# Varying a nanobody against a TF-B3 domain-containing protein

The target is a TF-B3 domain-containing protein from Byttnerioideae, possibly a single domain of it: MTLFSKPLTKSDVEKSLLIPTHSFNTLPLEEGQFFNMNVVDSAGNAWTFPCFIQQNNDEIKGPSVISVGWLKFLHNKDVRVGDTVFLYQISLDDNCTGTQFRIEVKRKIRLLGQDIWAAVDQ

The starting binder is a 118-residue nanobody: QVQLVESGGGLVQPGGSLRLSCAASGFTLSDYFSIWVRQAPGKGPEWIANITRGRRIERDDSTKGRFTISRDNAKNTLYLQMTSLKPEDTALYYCAREQDERDPQEYRGPGTQVTVSS

In silico complex, binder last:
Amino acid sequence: MTLFSKPLTKSDVEKSLLIPTHSFNTLPLEEGQFFNMNVVDSAGNAWTFPCFIQQNNDEIKGPSVISVGWLKFLHNKDVRVGDTVFLYQISLDDNCTGTQFRIEVKRKIRLLGQDIWAAVDQ
Amino acid sequence: QVQLVESGGGLVQPGGSLRLSCAASGFTLSDYFSIWVRQAPGKGPEWIANITRGRRIERDDSTKGRFTISRDNAKNTLYLQMTSLKPEDTALYYCAREQDERDPQEYRGPGTQVTVSS
């Protein structure tokens, strides 16, 4: 179940991934909260991203965003501005204790008159 | 100028193997993200596998265990090793590299035909 996707900005690649809070339909999240996001990547590796809920510092006044500390995940990957991140919610039936996420980063490549999605998160 | 040329296609029996080659010129292959894509008649292009610049291989699950991408930096050549070929693998196979950041041009070869006859 795809929860969220967007083309990556320079800030996303260099600082932190910004996700709108409305992409999560679980609990209401409030500004100033910290939490950890547990994700699994395309290779099956587990990651824990520290997250912080803050006001969007864009000039557009809007709801809070989640700032995701993911630079360790990006280390050694060939990810760049314009690649697209996909975040999927995984419902774990085990113990009904928590939500796990799956993350993918893909590059759109124009070939044969069409757009092809290639995986870049290794 | 930048050029990619595929070779090694042909007619093969089901269960057989082929190694496709993609010779690159005009650029250093290991500086770029490179992929293999195939297109069967009447179908859209299908991603098969890619190799990152200094990194290892990503593969589509449908060909997992049968197709392996590799790169020989000394020969500036990309490879696709195909095994356990099936009739549904019949397609025109293209190698390609990523575009430069602000260049919309496709960087691919003309393709090499693989035909798996039953």

The site centers on the target's C-terminal strands and loops. Nonpolar target residues I109, L111, L112, I116 and A118 lie against the nanobody's framework and CDR1. CDR2 reaches target D78 and the stretch from A119 to Q122, while CDR3 meets target R80, R107 and the segment from R110 to G113.

Numbering is sequential along each chain and follows no antibody scheme. Each design is compared with the parent sequence, meaning the best one so far. All structures and outcomes here are model predictions, and none comes from an experiment.

## N50Y and E58N

What happens when CDR2 takes both N50Y and E58N? Binder N50 hydrogen-bonds to the backbone of target A119. Binder E58 touches target A119 and Q122, bonds to the latter's backbone and sits near the similarly charged D121.

The pair is predicted to be tolerated, and the parent sequence stays. Y50 keeps the backbone bond and rests against target A118 and A119. N58 has no lasting partner, though binder I57 now touches target Q122. Gains and losses may cancel.

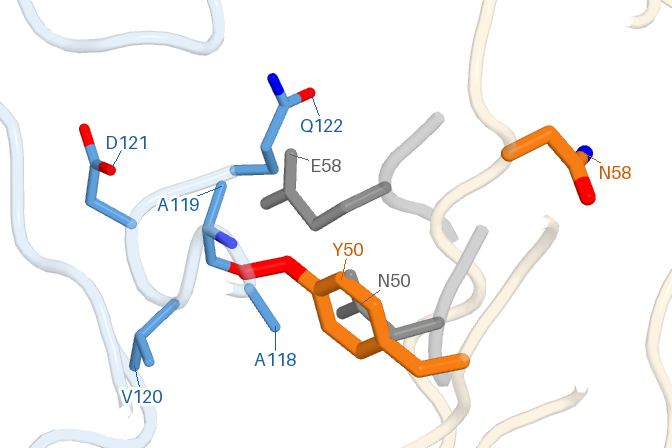
N50Y and E58N beside target residues A118 to Q122, with old side chains gray, new ones orange and target residues blue. Here and below, any dashes link polar atoms that lie close in one sampled model; a bond that most other predictions lack is treated as absent in the text.

## R55G

Does it matter if R55G removes a CDR2 side chain that has no stable contact with the target?

The design ranks about level with the parent sequence and is not kept. Glycine makes no contact either, so the arginine probably contributes little in this setting.

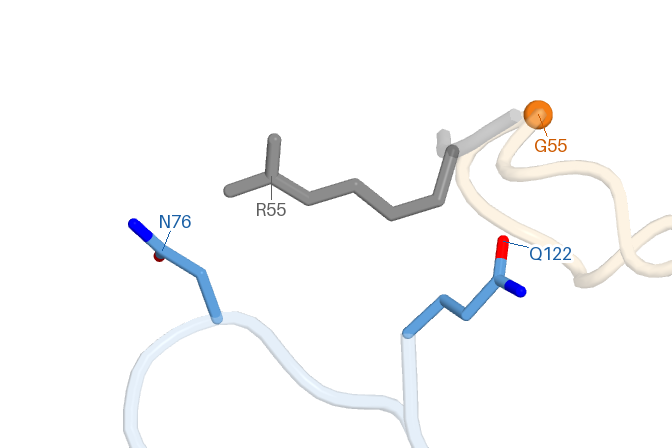
R55G with target N76 and Q122.

## N50R and E98D

How does the nanobody respond to N50R with E98D? N50 bonds to the backbone of target A119, and E98 in CDR3 forms salt bridges with target R80 and R107.

This combination is computed to be unfavorable. The binder cannot be placed reliably, so its contacts are unknown. Arginine may crowd position 50, or the shorter aspartate may fall short of the target's arginines.

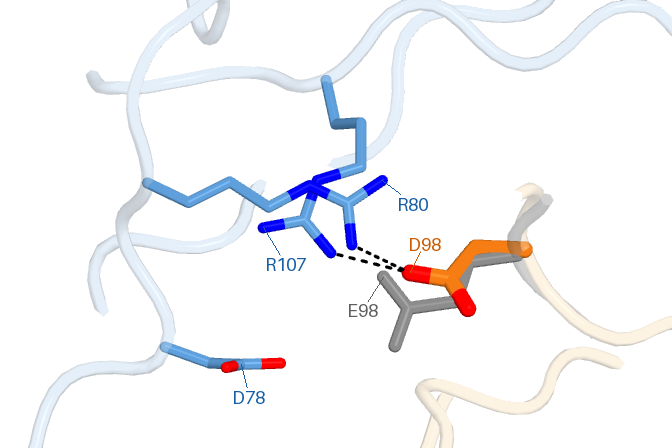
E98D with target D78, R80 and R107.

## R56H

What does R56H do in CDR2, where the arginine only grazes target Q122?

The ranking hardly moves, and R56 stays. Histidine finds no steady partner. Elsewhere, binder V37 gains contact with target I116, and binder Q99 loses its bond to the backbone of target R110, apparently an even trade.

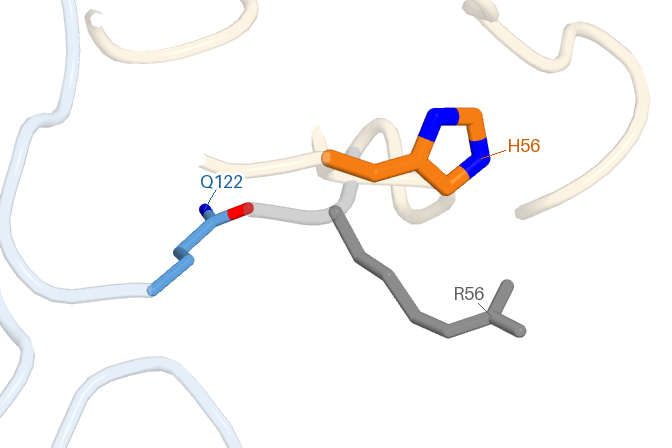
R56H beside target Q122.

## I35E

Binder I35, in CDR1, sits against target I109. What follows when I35E puts a charge there?

The mutation is predicted to be damaging, and no dependable model of the complex emerges. A likely reason is that burying a carboxylate against a nonpolar side chain strips away its water without supplying a polar partner.

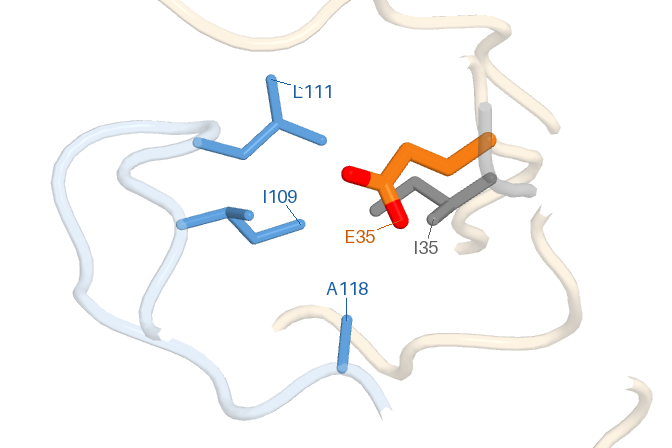
I35E with target I109, L111 and A118.

## E106D

What if E106D shortens an acidic side chain in CDR3? E106 lies against target R110 and L111 and hydrogen-bonds to the backbone of L112 and G113.

The change is computed to be neutral and is not carried forward. D106 holds on to target L111 and the bond to L112, which may be enough. Other contacts shift too, including the loss of the salt bridge between binder R53 and target D78.

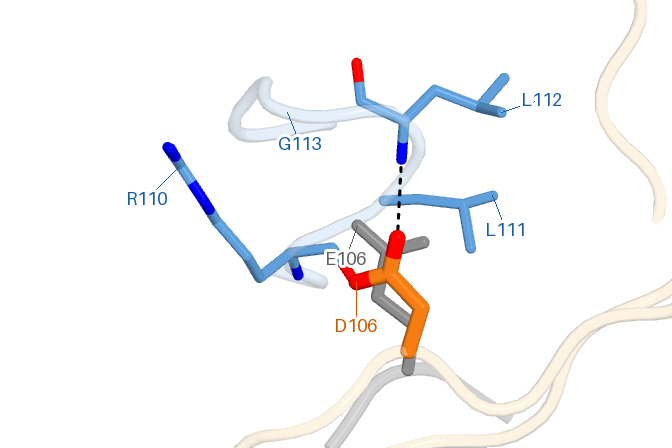
E106D with target residues R110 to G113.

## R55S

How does a small polar residue, introduced by R55S, compare with the unengaged arginine?

The two perform about equally in silico, so the parent sequence stands. Serine also stays clear of the target, while binder V37 picks up target I116. As with glycine, there seems to be little here to disturb.

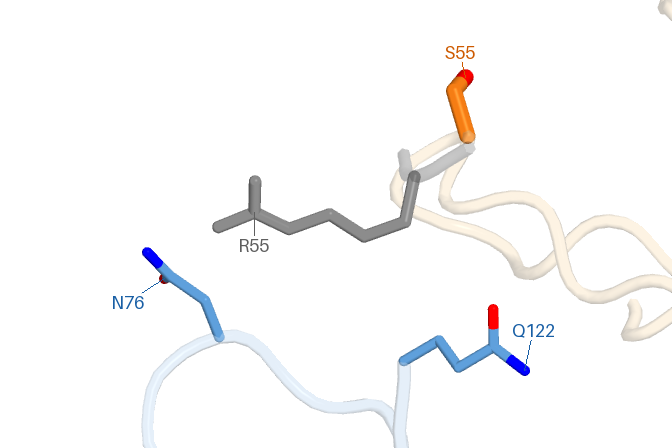
R55S with target N76 and Q122.

## R53Y

Binder R53, in CDR2, forms a salt bridge with target D78. What comes of exchanging it for an aromatic ring through R53Y?

The mutation is predicted to be advantageous, and this design becomes the parent sequence. Y53 only brushes D78, but binder I57 now settles against target A119, V120 and Q122. Binder E58 loses its hold on A119 and Q122, and binder E98 its bridge to target R107. The benefit may come from a rearranged CDR2 more than from the ring's own contact.

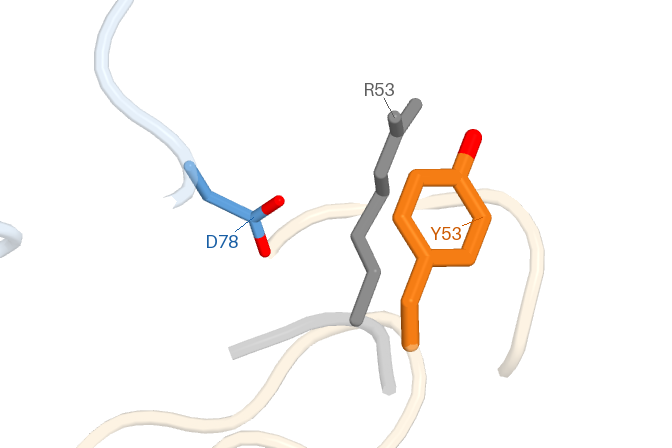
R53Y beside target D78.

## R55G and Q99A

What is the effect of R55G together with Q99A? In the current parent sequence, R55 bonds to the backbone of target N76 and Q122 and leans on Q122, close to the positive K77. Q99, in CDR3, just skims target R110.

The design ranks lower. Neither new residue engages the target. Binder R56 takes over the backbone bonds, but I57 loses target A119, V120 and Q122. That lost packing could explain the drop, though the two mutations cannot be separated.

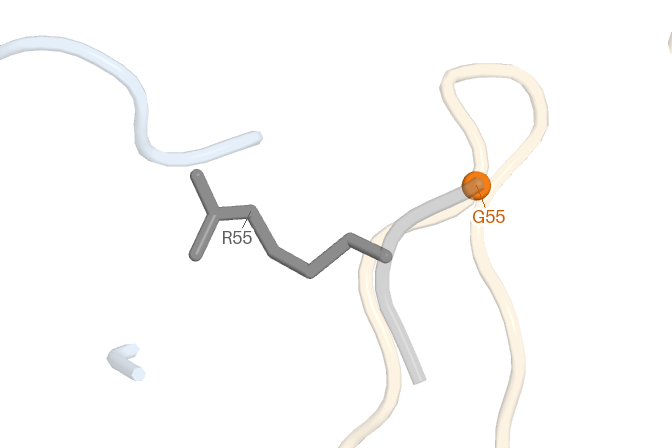
R55G, with the old binder overlaid on the new pose and no target residue near enough to draw.

## A96M

Binder A96, at the base of CDR3, touches target L111. How does the longer side chain of A96M fare?

It underperforms in silico. M96 still touches L111, and binder P45 now does too, but binder R108 loses target L111 and L112. The extra bulk seems to displace a useful neighbor.

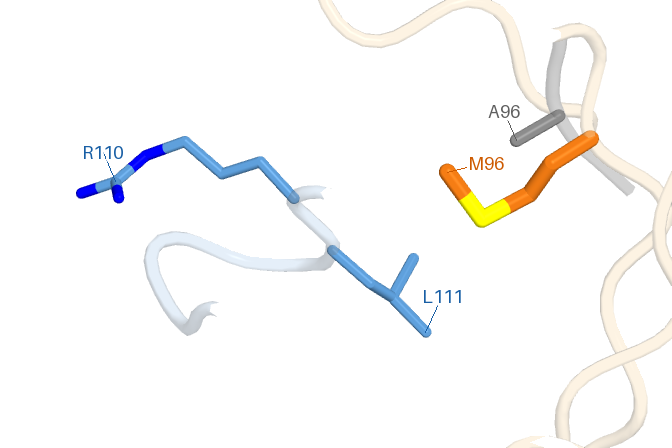
A96M with target R110 and L111.

## N50D and E106R

What do two charge changes, N50D and E106R, bring? Both original residues bond to the target's backbone, N50 at A119 and E106 at L112 and G113. E106 also contacts target R110 and L111.

The pair is predicted to diminish binding sharply, and the binder's placement is too uncertain to read contacts from. An arginine side chain cannot accept hydrogen bonds as glutamate does and might repel target R110, while D50 would put a charge near nonpolar surface. Either could be responsible.

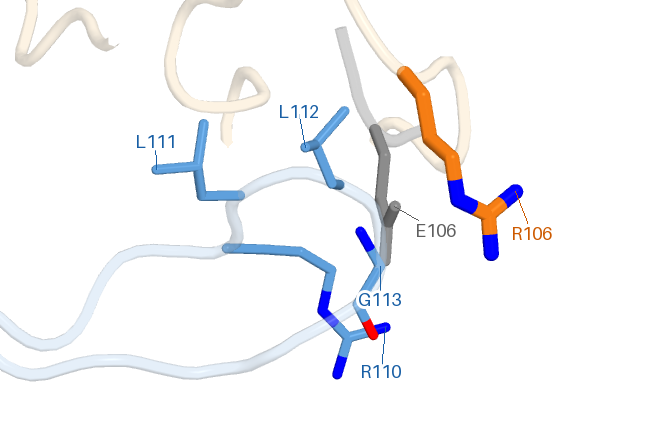
E106R with target residues R110 to G113.

## R55E and I57L

How does CDR2 take R55E with I57L? R55 bonds to the backbone of target N76 and Q122 near K77, and I57 covers target A119, V120 and Q122.

The result is computed to be unfavorable. E55 makes no stable contact, despite a charge that could suit K77, and L57 scarcely reaches Q122. Binder Y53 gains contact with target D78 and a hydrogen bond to R80, which apparently do not make up for the losses.

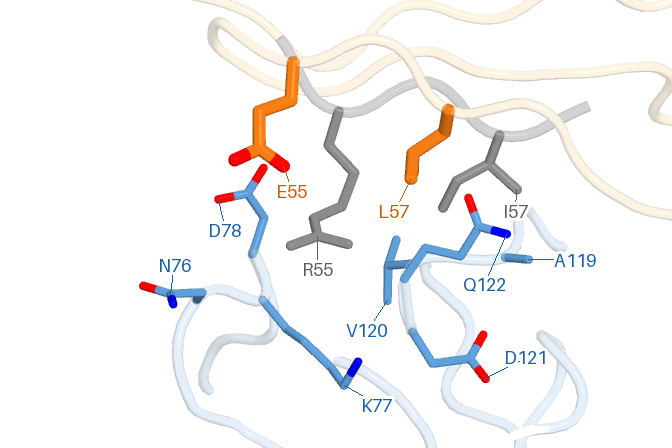
R55E and I57L with target N76 to D78 and A119 to Q122.

## R55G and E58N

And if R55G is paired with E58N? R55 holds the backbone of target N76 and Q122, whereas E58 has no steady partner in this parent sequence.

This design outperforms the parent sequence in silico and replaces it. N58 nestles against target A119, V120 and Q122 and bonds to the backbone of D121 and Q122. G55 makes no contact, and binder R56 again inherits the bonds to N76 and Q122.

Binder I57 gives up A119 and V120, but this time N58 covers them, perhaps because a neutral amide can approach the acidic D121 more easily than glutamate can. Both mutations appear in earlier designs without a gain, so the benefit probably depends on context.

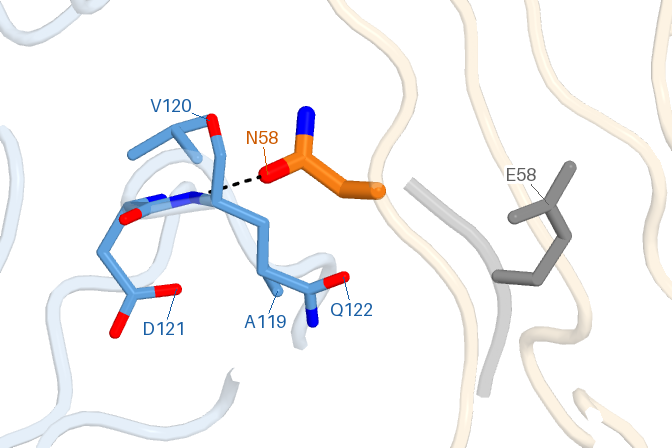
E58N with target A119 to Q122, the old binder overlaid on the new pose.

## Y53S

Binder Y53 now rests on target D78. What happens when Y53S removes the ring?

The mutation is predicted to boost binding and joins the parent sequence. S53 has no lasting target contact, but binder F33 gains target R107 and binder E106 gains target R110. A small residue may let the rest of the interface seat better, although the local contacts do not explain the gain.

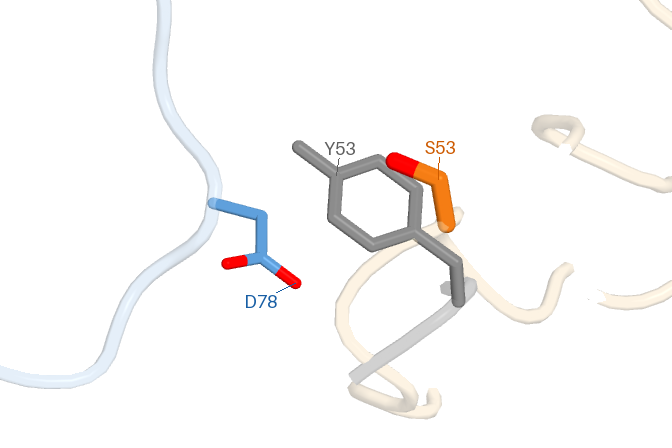
Y53S beside target D78.

## N50Y and R56K

Where do N50Y and R56K lead? N50 bonds to the backbone of target A119. R56 now bonds to the backbone of target N76 and Q122 and lies against N76 and D78.

The design ranks far lower. Y50 keeps its bond and touches target A118 and V120, both of which binder F33 loses. K56 retains only the bond to N76. Tyrosine may crowd F33, but its earlier tolerance cautions against blaming it alone, and lysine lacks arginine's broad hydrogen-bonding group.

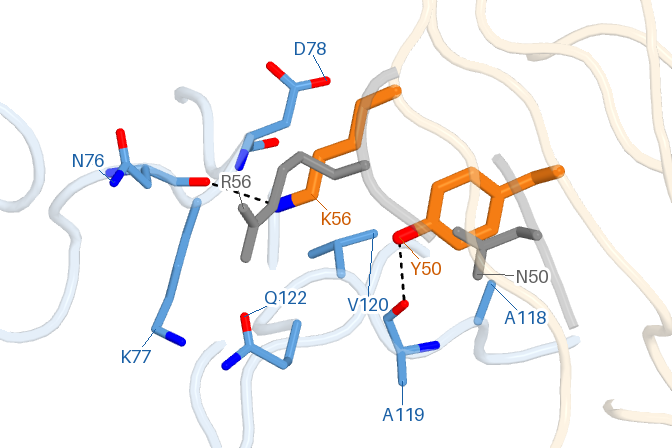
N50Y and R56K with target N76 to D78, A118 to V120, and Q122.

## N50I and R56Q

What about N50I and R56Q, replacing the same links to target A119 and to N76, D78 and Q122?

These mutations are predicted to be severely damaging. I50 touches target A118, but its side chain cannot hydrogen-bond to A119. Q56 keeps Q122 and lets go of N76 and D78. Contacts elsewhere shift both ways, and the missing backbone bonds are a plausible cause.

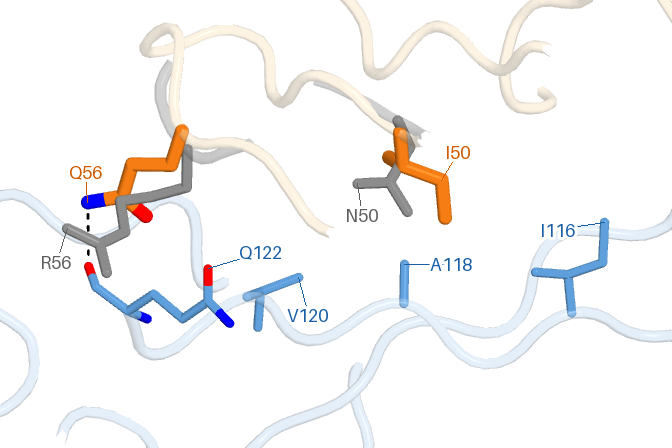
N50I and R56Q with target I116, A118, V120 and Q122, the old binder overlaid on the new pose.

## The resulting sequence and the target's preferences

The best design carries R53S, R55G and E58N, and ranks far higher than the start, with a confidently predicted interface: QVQLVESGGGLVQPGGSLRLSCAASGFTLSDYFSIWVRQAPGKGPEWIANITSGGRINRDDSTKGRFTISRDNAKNTLYLQMTSLKPEDTALYYCAREQDERDPQEYRGPGTQVTVSS

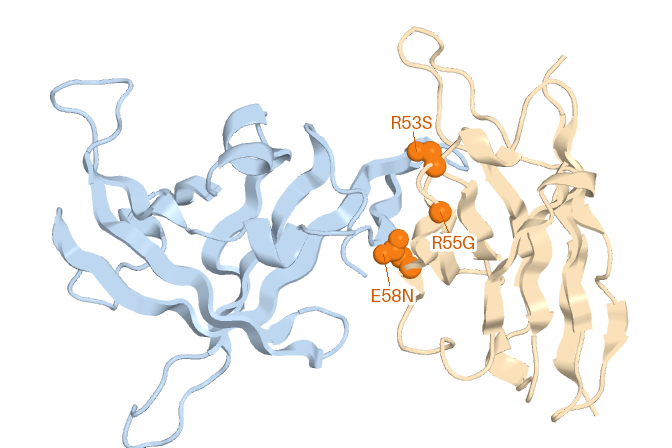
The whole final complex, with the target pale blue, the binder pale orange and side chains that differ from the start as orange spheres.

The predictions favor a largely nonpolar surface over target I109, L111, L112, I116 and A118. Binder F33, I35, V37, P45, W47, Y94 and A96 supply it, helped by R108. Of these, only positions 35 and 96 are varied, and the results argue against negative charge at 35 and extra bulk at 96.

Around that core, the predictions favor side chains that hydrogen-bond to the target's backbone: asparagine at binder positions 50 and 58, arginine at 56, and glutamate or aspartate at 106. Binder E98 keeps a salt bridge to target R80. With R56 and N58 engaged, small residues suit positions 53 and 55.

Designs with a charged residue or isoleucine at 50, aspartate at 98, arginine at 106 or a replacement for the engaged R56 all rank lower. Those changes are best avoided, though each is seen only alongside a second mutation.